# Tuning a minibinder against a DUF1579 family protein

The target is a DUF1579 family protein from Bacteroidota.

Target sequence: MIKKLTLILLIIQSFTMNAQEKDPWSVYMTPTSIHELFSKYEGEFQMEIEMNGLNEPVLISSSHKMILGGRFLELKQKGKMMGMDYESIYTIGYNTIDSTISMTTITNMGTGTLALQGEWNENTKTATLYGKLTNPVSKQSINVRQTLEFIDDNTIIIQSFDQEEDKPEKKTVEYKFVRL

Starting binder: GENYDGLTEDEAQVVVFDLINEIMAIVKELEEGSDPDDPDDLIDLMFAEQVKMVVMRVIAMPMRGVGDPRDSAKELRALLKLARAQQRKHRRRK

Here is the predicted structure of the unmutated complex.
Amino acid sequence: MIKKLTLILLIIQSFTMNAQEKDPWSVYMTPTSIHELFSKYEGEFQMEIEMNGLNEPVLISSSHKMILGGRFLELKQKGKMMGMDYESIYTIGYNTIDSTISMTTITNMGTGTLALQGEWNENTKTATLYGKLTNPVSKQSINVRQTLEFIDDNTIIIQSFDQEEDKPEKKTVEYKFVRL
Amino acid sequence: GENYDGLTEDEAQVVVFDLINEIMAIVKELEEGSDPDDPDDLIDLMFAEQVKMVVMRVIAMPMRGVGDPRDSAKELRALLKLARAQQRKHRRRK
Repeated sequence: MIKKLTLILLIIQSFTMNAQEKDPWSVYMTPTSIHELFSKYEGEFQMEIEMNGLNEPVLISSSHKMILGGRFLELKQKGKMMGMDYESIYTIGYNTIDSTISMTTITNMGTGTLALQGEWNENTKTATLYGKLTNPVSKQSINVRQTLEFIDDNTIIIQSFDQEEDKPEKKTVEYKFVRL
Repeated sequence: GENYDGLTEDEAQVVVFDLINEIMAIVKELEEGSDPDDPDDLIDLMFAEQVKMVVMRVIAMPMRGVGDPRDSAKELRALLKLARAQQRKHRRRK
């Protein structure tokens, strides 16, 4: 009788000692300082698109807001690219359990979704993200690497690098978001 | 006339964007000068939409690091000739 009660109390004490650690579901569900950083980039920006051979950057309006209870930053673009209607949506997230950055991009230039993941560097406020696309002509996979930099309170830079199988990686485009 | 094979990729990419600018200036003229309720103007608007589809594809290729800009320049030069012919037809009706 007494030995069983003692064992039960020891088990309860073990649970209470572990209760000093944050509950994993609470950690997973709760925005952190990184999501607060993302929230500083709400508002109206201009996206500057640079590509090799383009004399002047293409300038497109970008409207940014935190969504889903402060857990994701949405960057929504609408404007003209060389006289044609252009729209795109970026969604940036941070998973508090595995410390990964995610970024998805969809545009009116195709039906493919670019889904990227990578590691966050808190010291530099940067991430390098990886994903894949399919070349619509060759059907071969394209390895995509993008760098995401929160330069200062008014500036985000995304650089994009594509690598088709058996070819060297090359920089394809740079996006610079500057607060209006 | 349509030989861009002697250009580097970087040089050809400049030519591609220059051709796009010329083509899109014509598209803008067709779109702004056309009434969709006029059957002849509707043809110009439909042509402009087809041109924009080609141009969009050509812009998307370098953003994905695919294709050869020398081939794109050849295609766009042919498209520019067609666009100029359509522009002349449009102007004659006005």

The structures and binding effects described here come from computer prediction, so they are plausible estimates and have not been measured.

## Helix 2 and its partner helix

Trial 1 makes the change R64M in the binder's helix 2, where Arg64 lies against target Leu133. Predicted binding is stronger, and this design becomes the running best. Met64 touches the same leucine, and a flexible, uncharged side chain probably suits that greasy neighbor better.

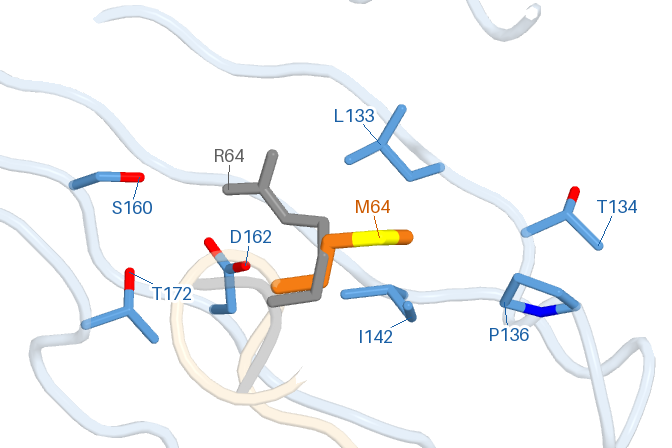
R64M near target Leu133, Pro136 and Ile142, with the old side chain in gray, the new one in orange and target residues in blue. Dashes in these pictures mark polar contacts in a single prediction; the description keeps to bonds found in a majority of the models.

Trial 2 combines Q13Y, M53R and M56R. Gln13 in helix 1 grazes target Asn52 and Gly53. In helix 2, Met53 has no lasting contact, while Met56 rests on target Met84 and Met109. The modelled interaction is about the same, so the changes are dropped. Tyr13 settles against Asn52, but Arg56 loses Met109 and binder Phe17 loses target Met82, so gains and losses may cancel.

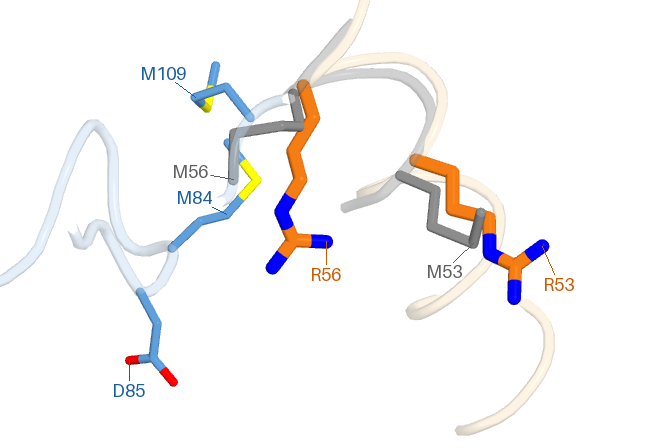
M56R and M53R, with target Met84, Asp85 and Met109.

Trial 3 tests G6L, F17W and A60M. Loop residue Gly6 makes no regular contact, Phe17 in helix 1 covers target Met51, Gly53, Leu54 and Met82, and Ala60 in helix 2 brushes target Met109. Predicted binding hardly moves, and the running best stands. Trp17 hydrogen-bonds to the target's Asn52 backbone and Met60 meets Met109. The loss of several contacts with target methionines may offset these additions.

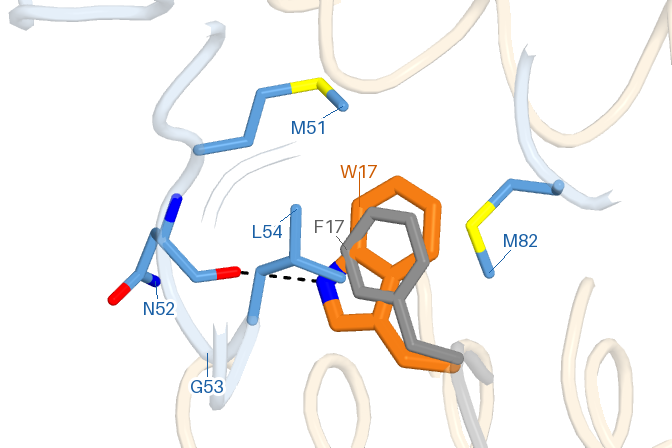
F17W beside target Met51, Asn52, Gly53, Leu54 and Met82.

## Helix 1 and the target loop around Gly53

Trial 4 introduces N21F at a helix 1 residue that only skims target Met82. The modelled interaction holds level, and the change is not kept. Phe21 reaches target Leu54 and Met82 while binder Pro62 loses target Met51, so extra nonpolar contact alone seems insufficient.

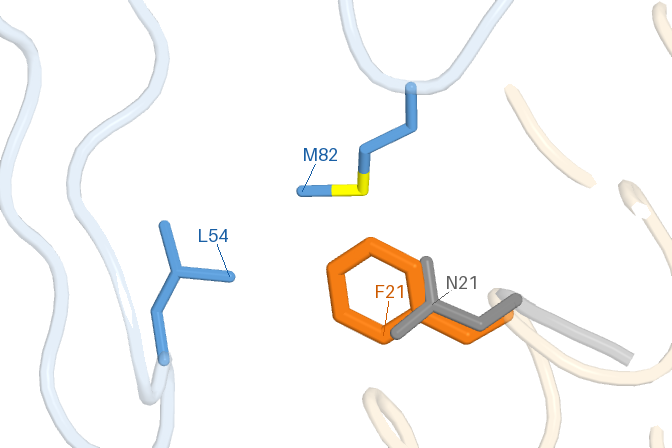
N21F with target Leu54 and Met82.

Trial 5 brings F17Y, D18E and K52D. Phe17 spans the target's Gly53 loop and Met82, Asp18 grazes target Asn55, and Lys52 in helix 2 leans on target Met84. Predicted binding is weaker, and all three are discarded. Tyr17 and Asp52 keep their partners, Glu18 makes no steady contact, and Pro62 again loses target Met51. A hydroxyl or carboxylate may sit poorly beside methionines, but the contacts reveal no single cause.

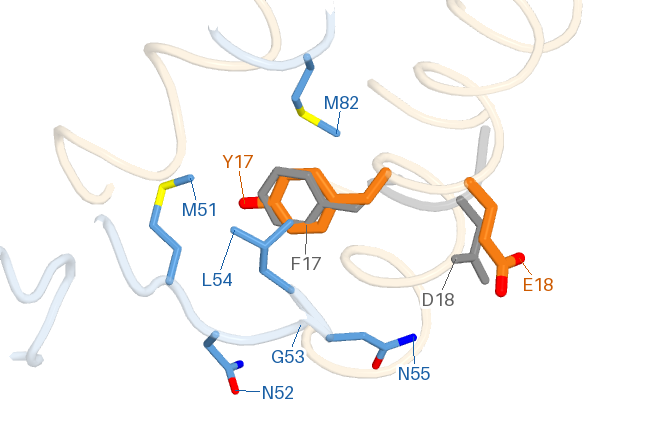
F17Y and D18E near target residues Met51 to Asn55 and Met82.

Trial 6 pairs N21T with M56R, altering Asn21 at the edge of target Met82 and Met56 on target Met84 and Met109. With predicted binding essentially unchanged, neither is retained. Thr21 remains marginal, and Arg56 touches only Met84. Arginine's long hydrocarbon stem may partly stand in for methionine.

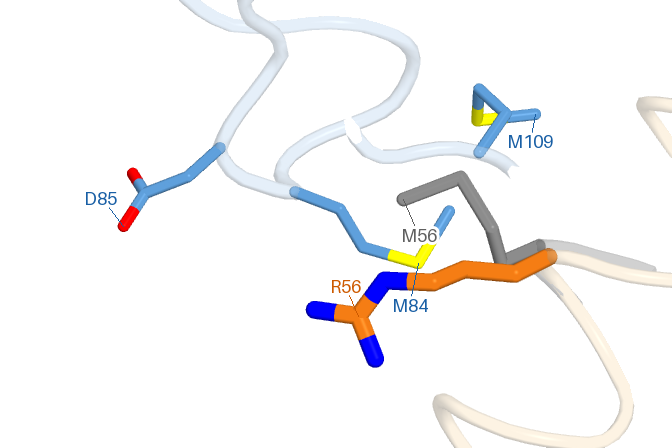
M56R alongside target Met84, Asp85 and Met109.

Trial 7 applies F17W, M53R and P62I. Phe17 lies over the target's Gly53 loop and Met82, Met53 has no stable partner, and Pro62 in helix 2 touches target Met51. The modelled interaction gets stronger, making this the running best. Trp17 keeps all of phenylalanine's contacts, and its ring NH can supply the new hydrogen bond to the target's Asn52 backbone. Ile62 still meets Met51 and may steady the helix, while Arg53 stays unengaged. F17W and M53R each appeared in a neutral trial, so the credit belongs to the combination.

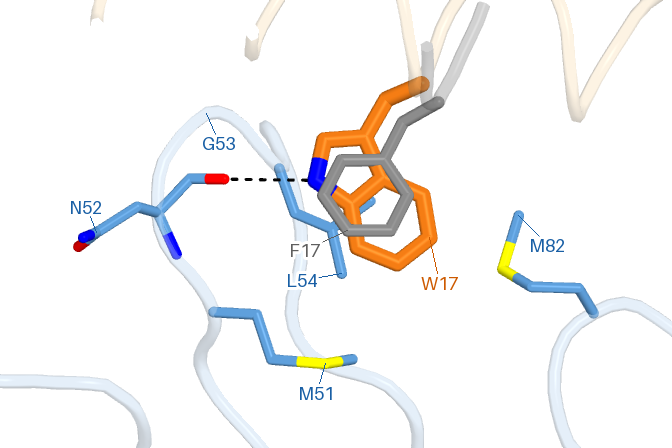
F17W against target Met51, Asn52, Gly53, Leu54 and Met82.

## The methionine patch and the binder's loops

Trial 8 makes I59T, A60I and M64P in helix 2. Ile59 nestles among target Met81, Met82 and Met109, Ala60 skims Met109, and Met64 rests on target Leu133. Predicted binding is much weaker, and the set is rejected. No reliable bound arrangement emerges, so new contacts cannot be read. Threonine may be too small and polar for the patch, and proline may distort the helix end.

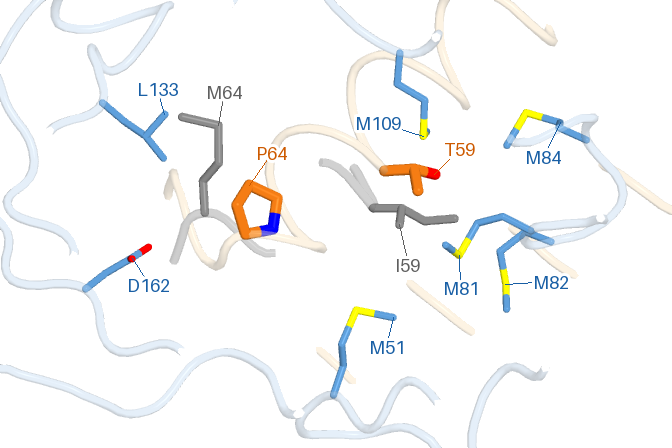
I59T and M64P, with target Met81, Met82, Met109 and Leu133.

Trial 9 tries N3D in the binder's opening loop, where Asn3 has no consistent target contact. The modelled interaction stays much as it was, and so does the running best. Asp3 also finds no partner, which likely explains the indifference.

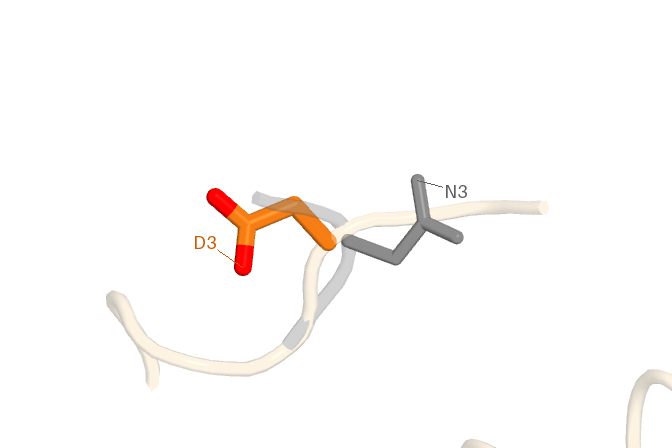
N3D, with no target residue close enough to be drawn.

Trial 10 joins V14N, M56L and I59H. Val14 in helix 1 sits on target Gly53, Met56 bridges target Met84 and Met109, and Ile59 contacts target Met81, Met82 and Met109. The modelled interaction gets far weaker, and the changes are abandoned. Asn14 gains a hydrogen bond to the Gly53 backbone, but Leu56 loses Met84, His59 loses Met82, and binder Met63 loses Met109. Poorer nonpolar packing probably outweighs the added polar contact.

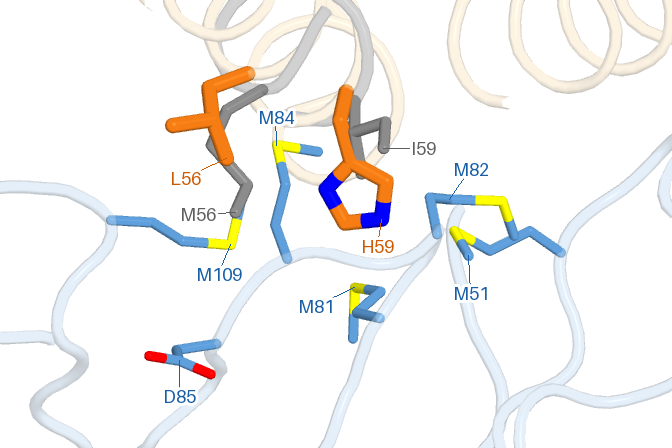
I59H and M56L amid target Met81, Met82, Met84 and Met109.

Trial 11 makes only V66R, in the loop after helix 2, where Val66 fits against target Asn135, Ile142 and Glu164. Predicted binding drops sharply, so valine stays. Arg66 keeps those neighbors and forms a salt bridge with Glu164, yet binder Met63 loses its backbone hydrogen bond to target Thr172. The long, charged side chain may shift the helix end out of place.

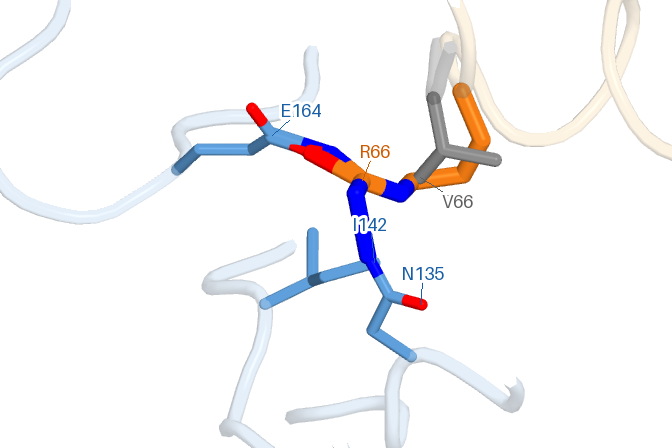
V66R with target Asn135, Ile142 and Glu164.

Trial 12 combines I20V, M63F and V66A. Ile20 in helix 1 touches target Met82, and Val66 meets target Asn135, Ile142 and Glu164. Met63 in helix 2 contacts target Met51, Met81, Met109, Val173 and Tyr175, and its backbone bonds to Thr172. The modelled interaction weakens, and the running best is kept. Val20 holds its contact and Phe63 adds target Ile49, but the Thr172 bond disappears and Ala66 scarcely reaches its neighbors. Either loss could contribute.

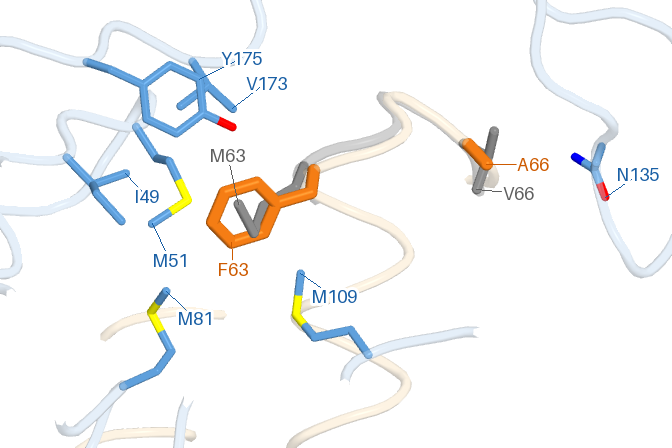
M63F and V66A near target Ile49, Met51, Met109, Asn135 and Tyr175.

Trial 13 tests W17F, K52L and M64Y. Trp17 covers the target's Gly53 loop and bonds to the Asn52 backbone, Lys52 touches target Met84, and Met64 touches target Leu133. Predicted binding is weaker, so none is carried forward. Each new residue keeps the old packing partners, but Phe17 cannot donate the hydrogen bond. That may matter, although contacts from binder Met24 to target Met84 and from binder Met63 to target Val173 also vanish.

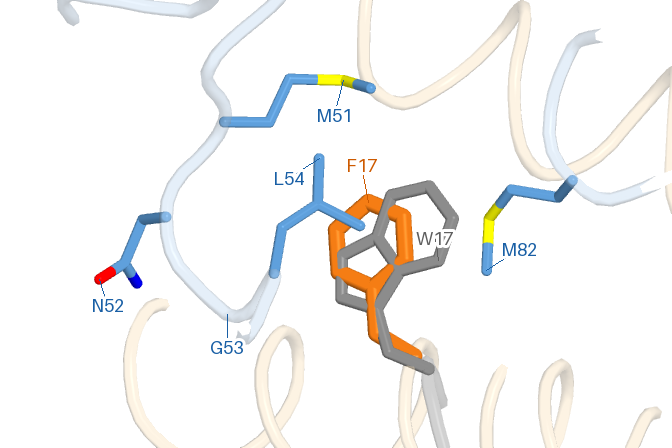
W17F beside target Met51, Asn52, Gly53, Leu54 and Met82.

## Around target Lys170 and Thr172

Trial 14 puts G65D and V66K in the loop after helix 2. Gly65 lightly touches target Asp162, Glu164, Lys170 and Thr172, while Val66 rests on target Asn135, Ile142 and Glu164. The modelled interaction is far weaker, and both are dropped. Asp65 forms a salt bridge with Lys170 and Lys66 with Glu164, but Lys66 loses Asn135 and binder Met64 leaves target Leu133. As with arginine at 66, charge pairing seems a poor trade for close fit.

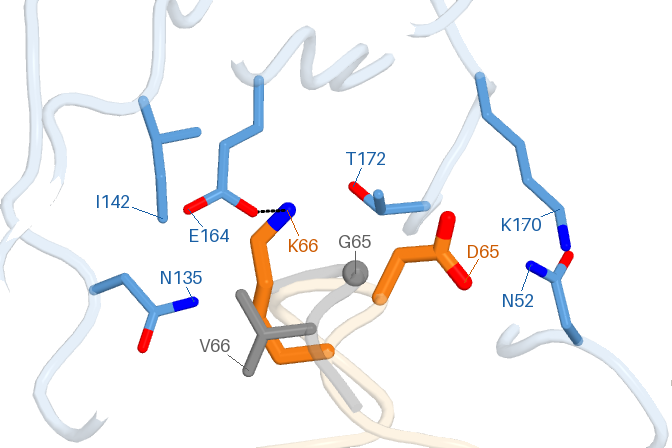
V66K and G65D with target Asn135, Ile142, Glu164, Lys170 and Thr172.

Trial 15 pairs Q13Y with A78K. Gln13 now lies against target Asn52, and Ala78 in helix 3 has no steady target contact. Predicted binding is stronger, and the pair enters the running best. Tyr13 keeps Asn52 and both touches and hydrogen-bonds to target Lys170, which also gains a salt bridge from binder Glu9. Lys78 remains unengaged, so tyrosine is the likelier contributor, though it is not tested alone. In trial 2 it did not reach Lys170.

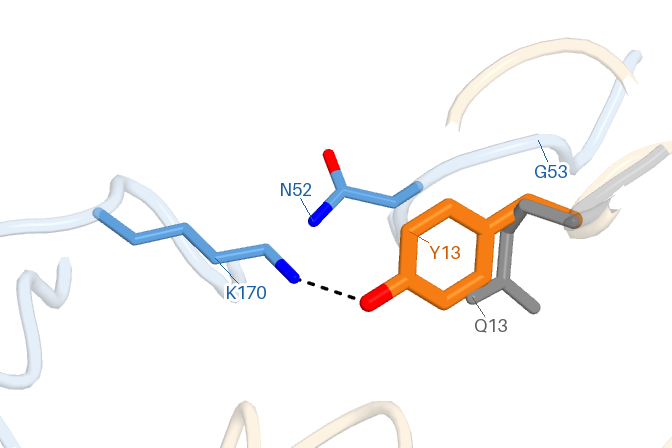
Q13Y with target Asn52, Gly53 and Lys170.

Trial 16 makes Y13W, I62F and M64Y. Tyr13 links target Asn52 and Lys170, Ile62 now only brushes target Met51, Asn52 and Thr172, and Met64 sits on target Leu133. The modelled interaction gets much weaker, leaving the running best in place. Phe62 and Tyr64 contact more of the target, but Trp13 loses Lys170, and binder Met63 loses Met51 and its Thr172 bond. The bulky rings may dislodge the end of helix 2.

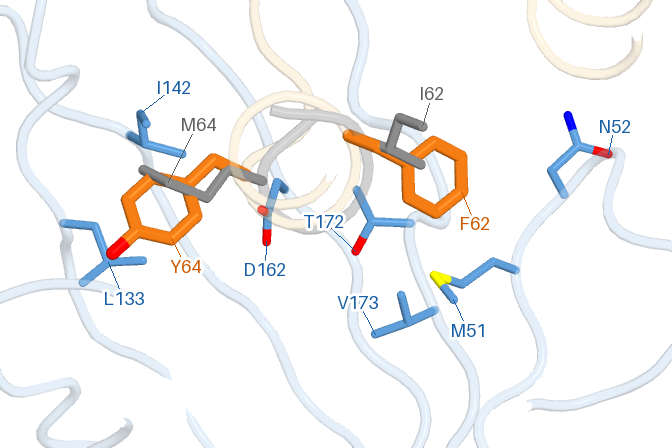
M64Y and I62F near target Met51, Leu133, Ile142, Thr172 and Val173.

## The complete interface

The best design overall comes from trial 15 and carries Q13Y, F17W, M53R, P62I, R64M and A78K. Its predicted binding is far stronger than the starting binder's, and its interface is modelled with confidence.

Final binder: GENYDGLTEDEAYVVVWDLINEIMAIVKELEEGSDPDDPDDLIDLMFAEQVKRVVMRVIAMIMMGVGDPRDSAKELRKLLKLARAQQRKHRRRK

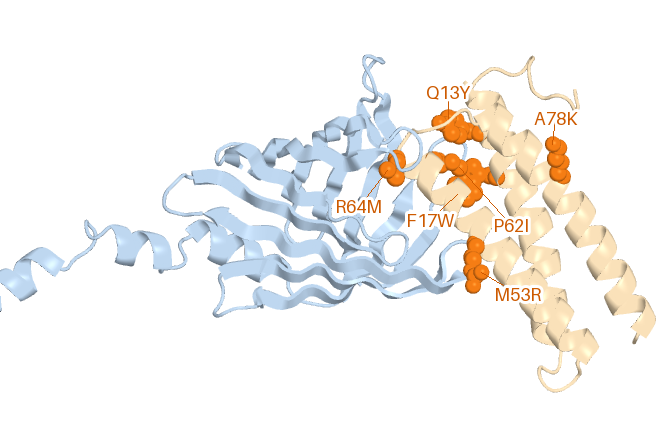
The final complex, with the target in pale blue, the binder in pale orange and side chains that differ from the start as orange spheres.

The predictions favor nonpolar cover for the target's methionines, supplied by binder Ile20, Met24, Val55, Ile59 and Met63, with position 56 accepting methionine or arginine. At the end of helix 2, they favor flexible Met64 on target Leu133, compact Val66 by target Ile142, and an intact backbone bond from Met63 to target Thr172. In helix 1, they favor aromatics that also donate or accept hydrogen bonds: Trp17 at the target's Asn52 backbone and Tyr13 at target Lys170, supported by Glu9.

The clearest thing to avoid is a long, charged residue at binder position 66, even one that forms a salt bridge. Designs with a polar residue at 59, proline at 64, alanine at 66 or aromatic rings at 62 to 64 also have weaker predicted binding, though those changes are only tested in combinations.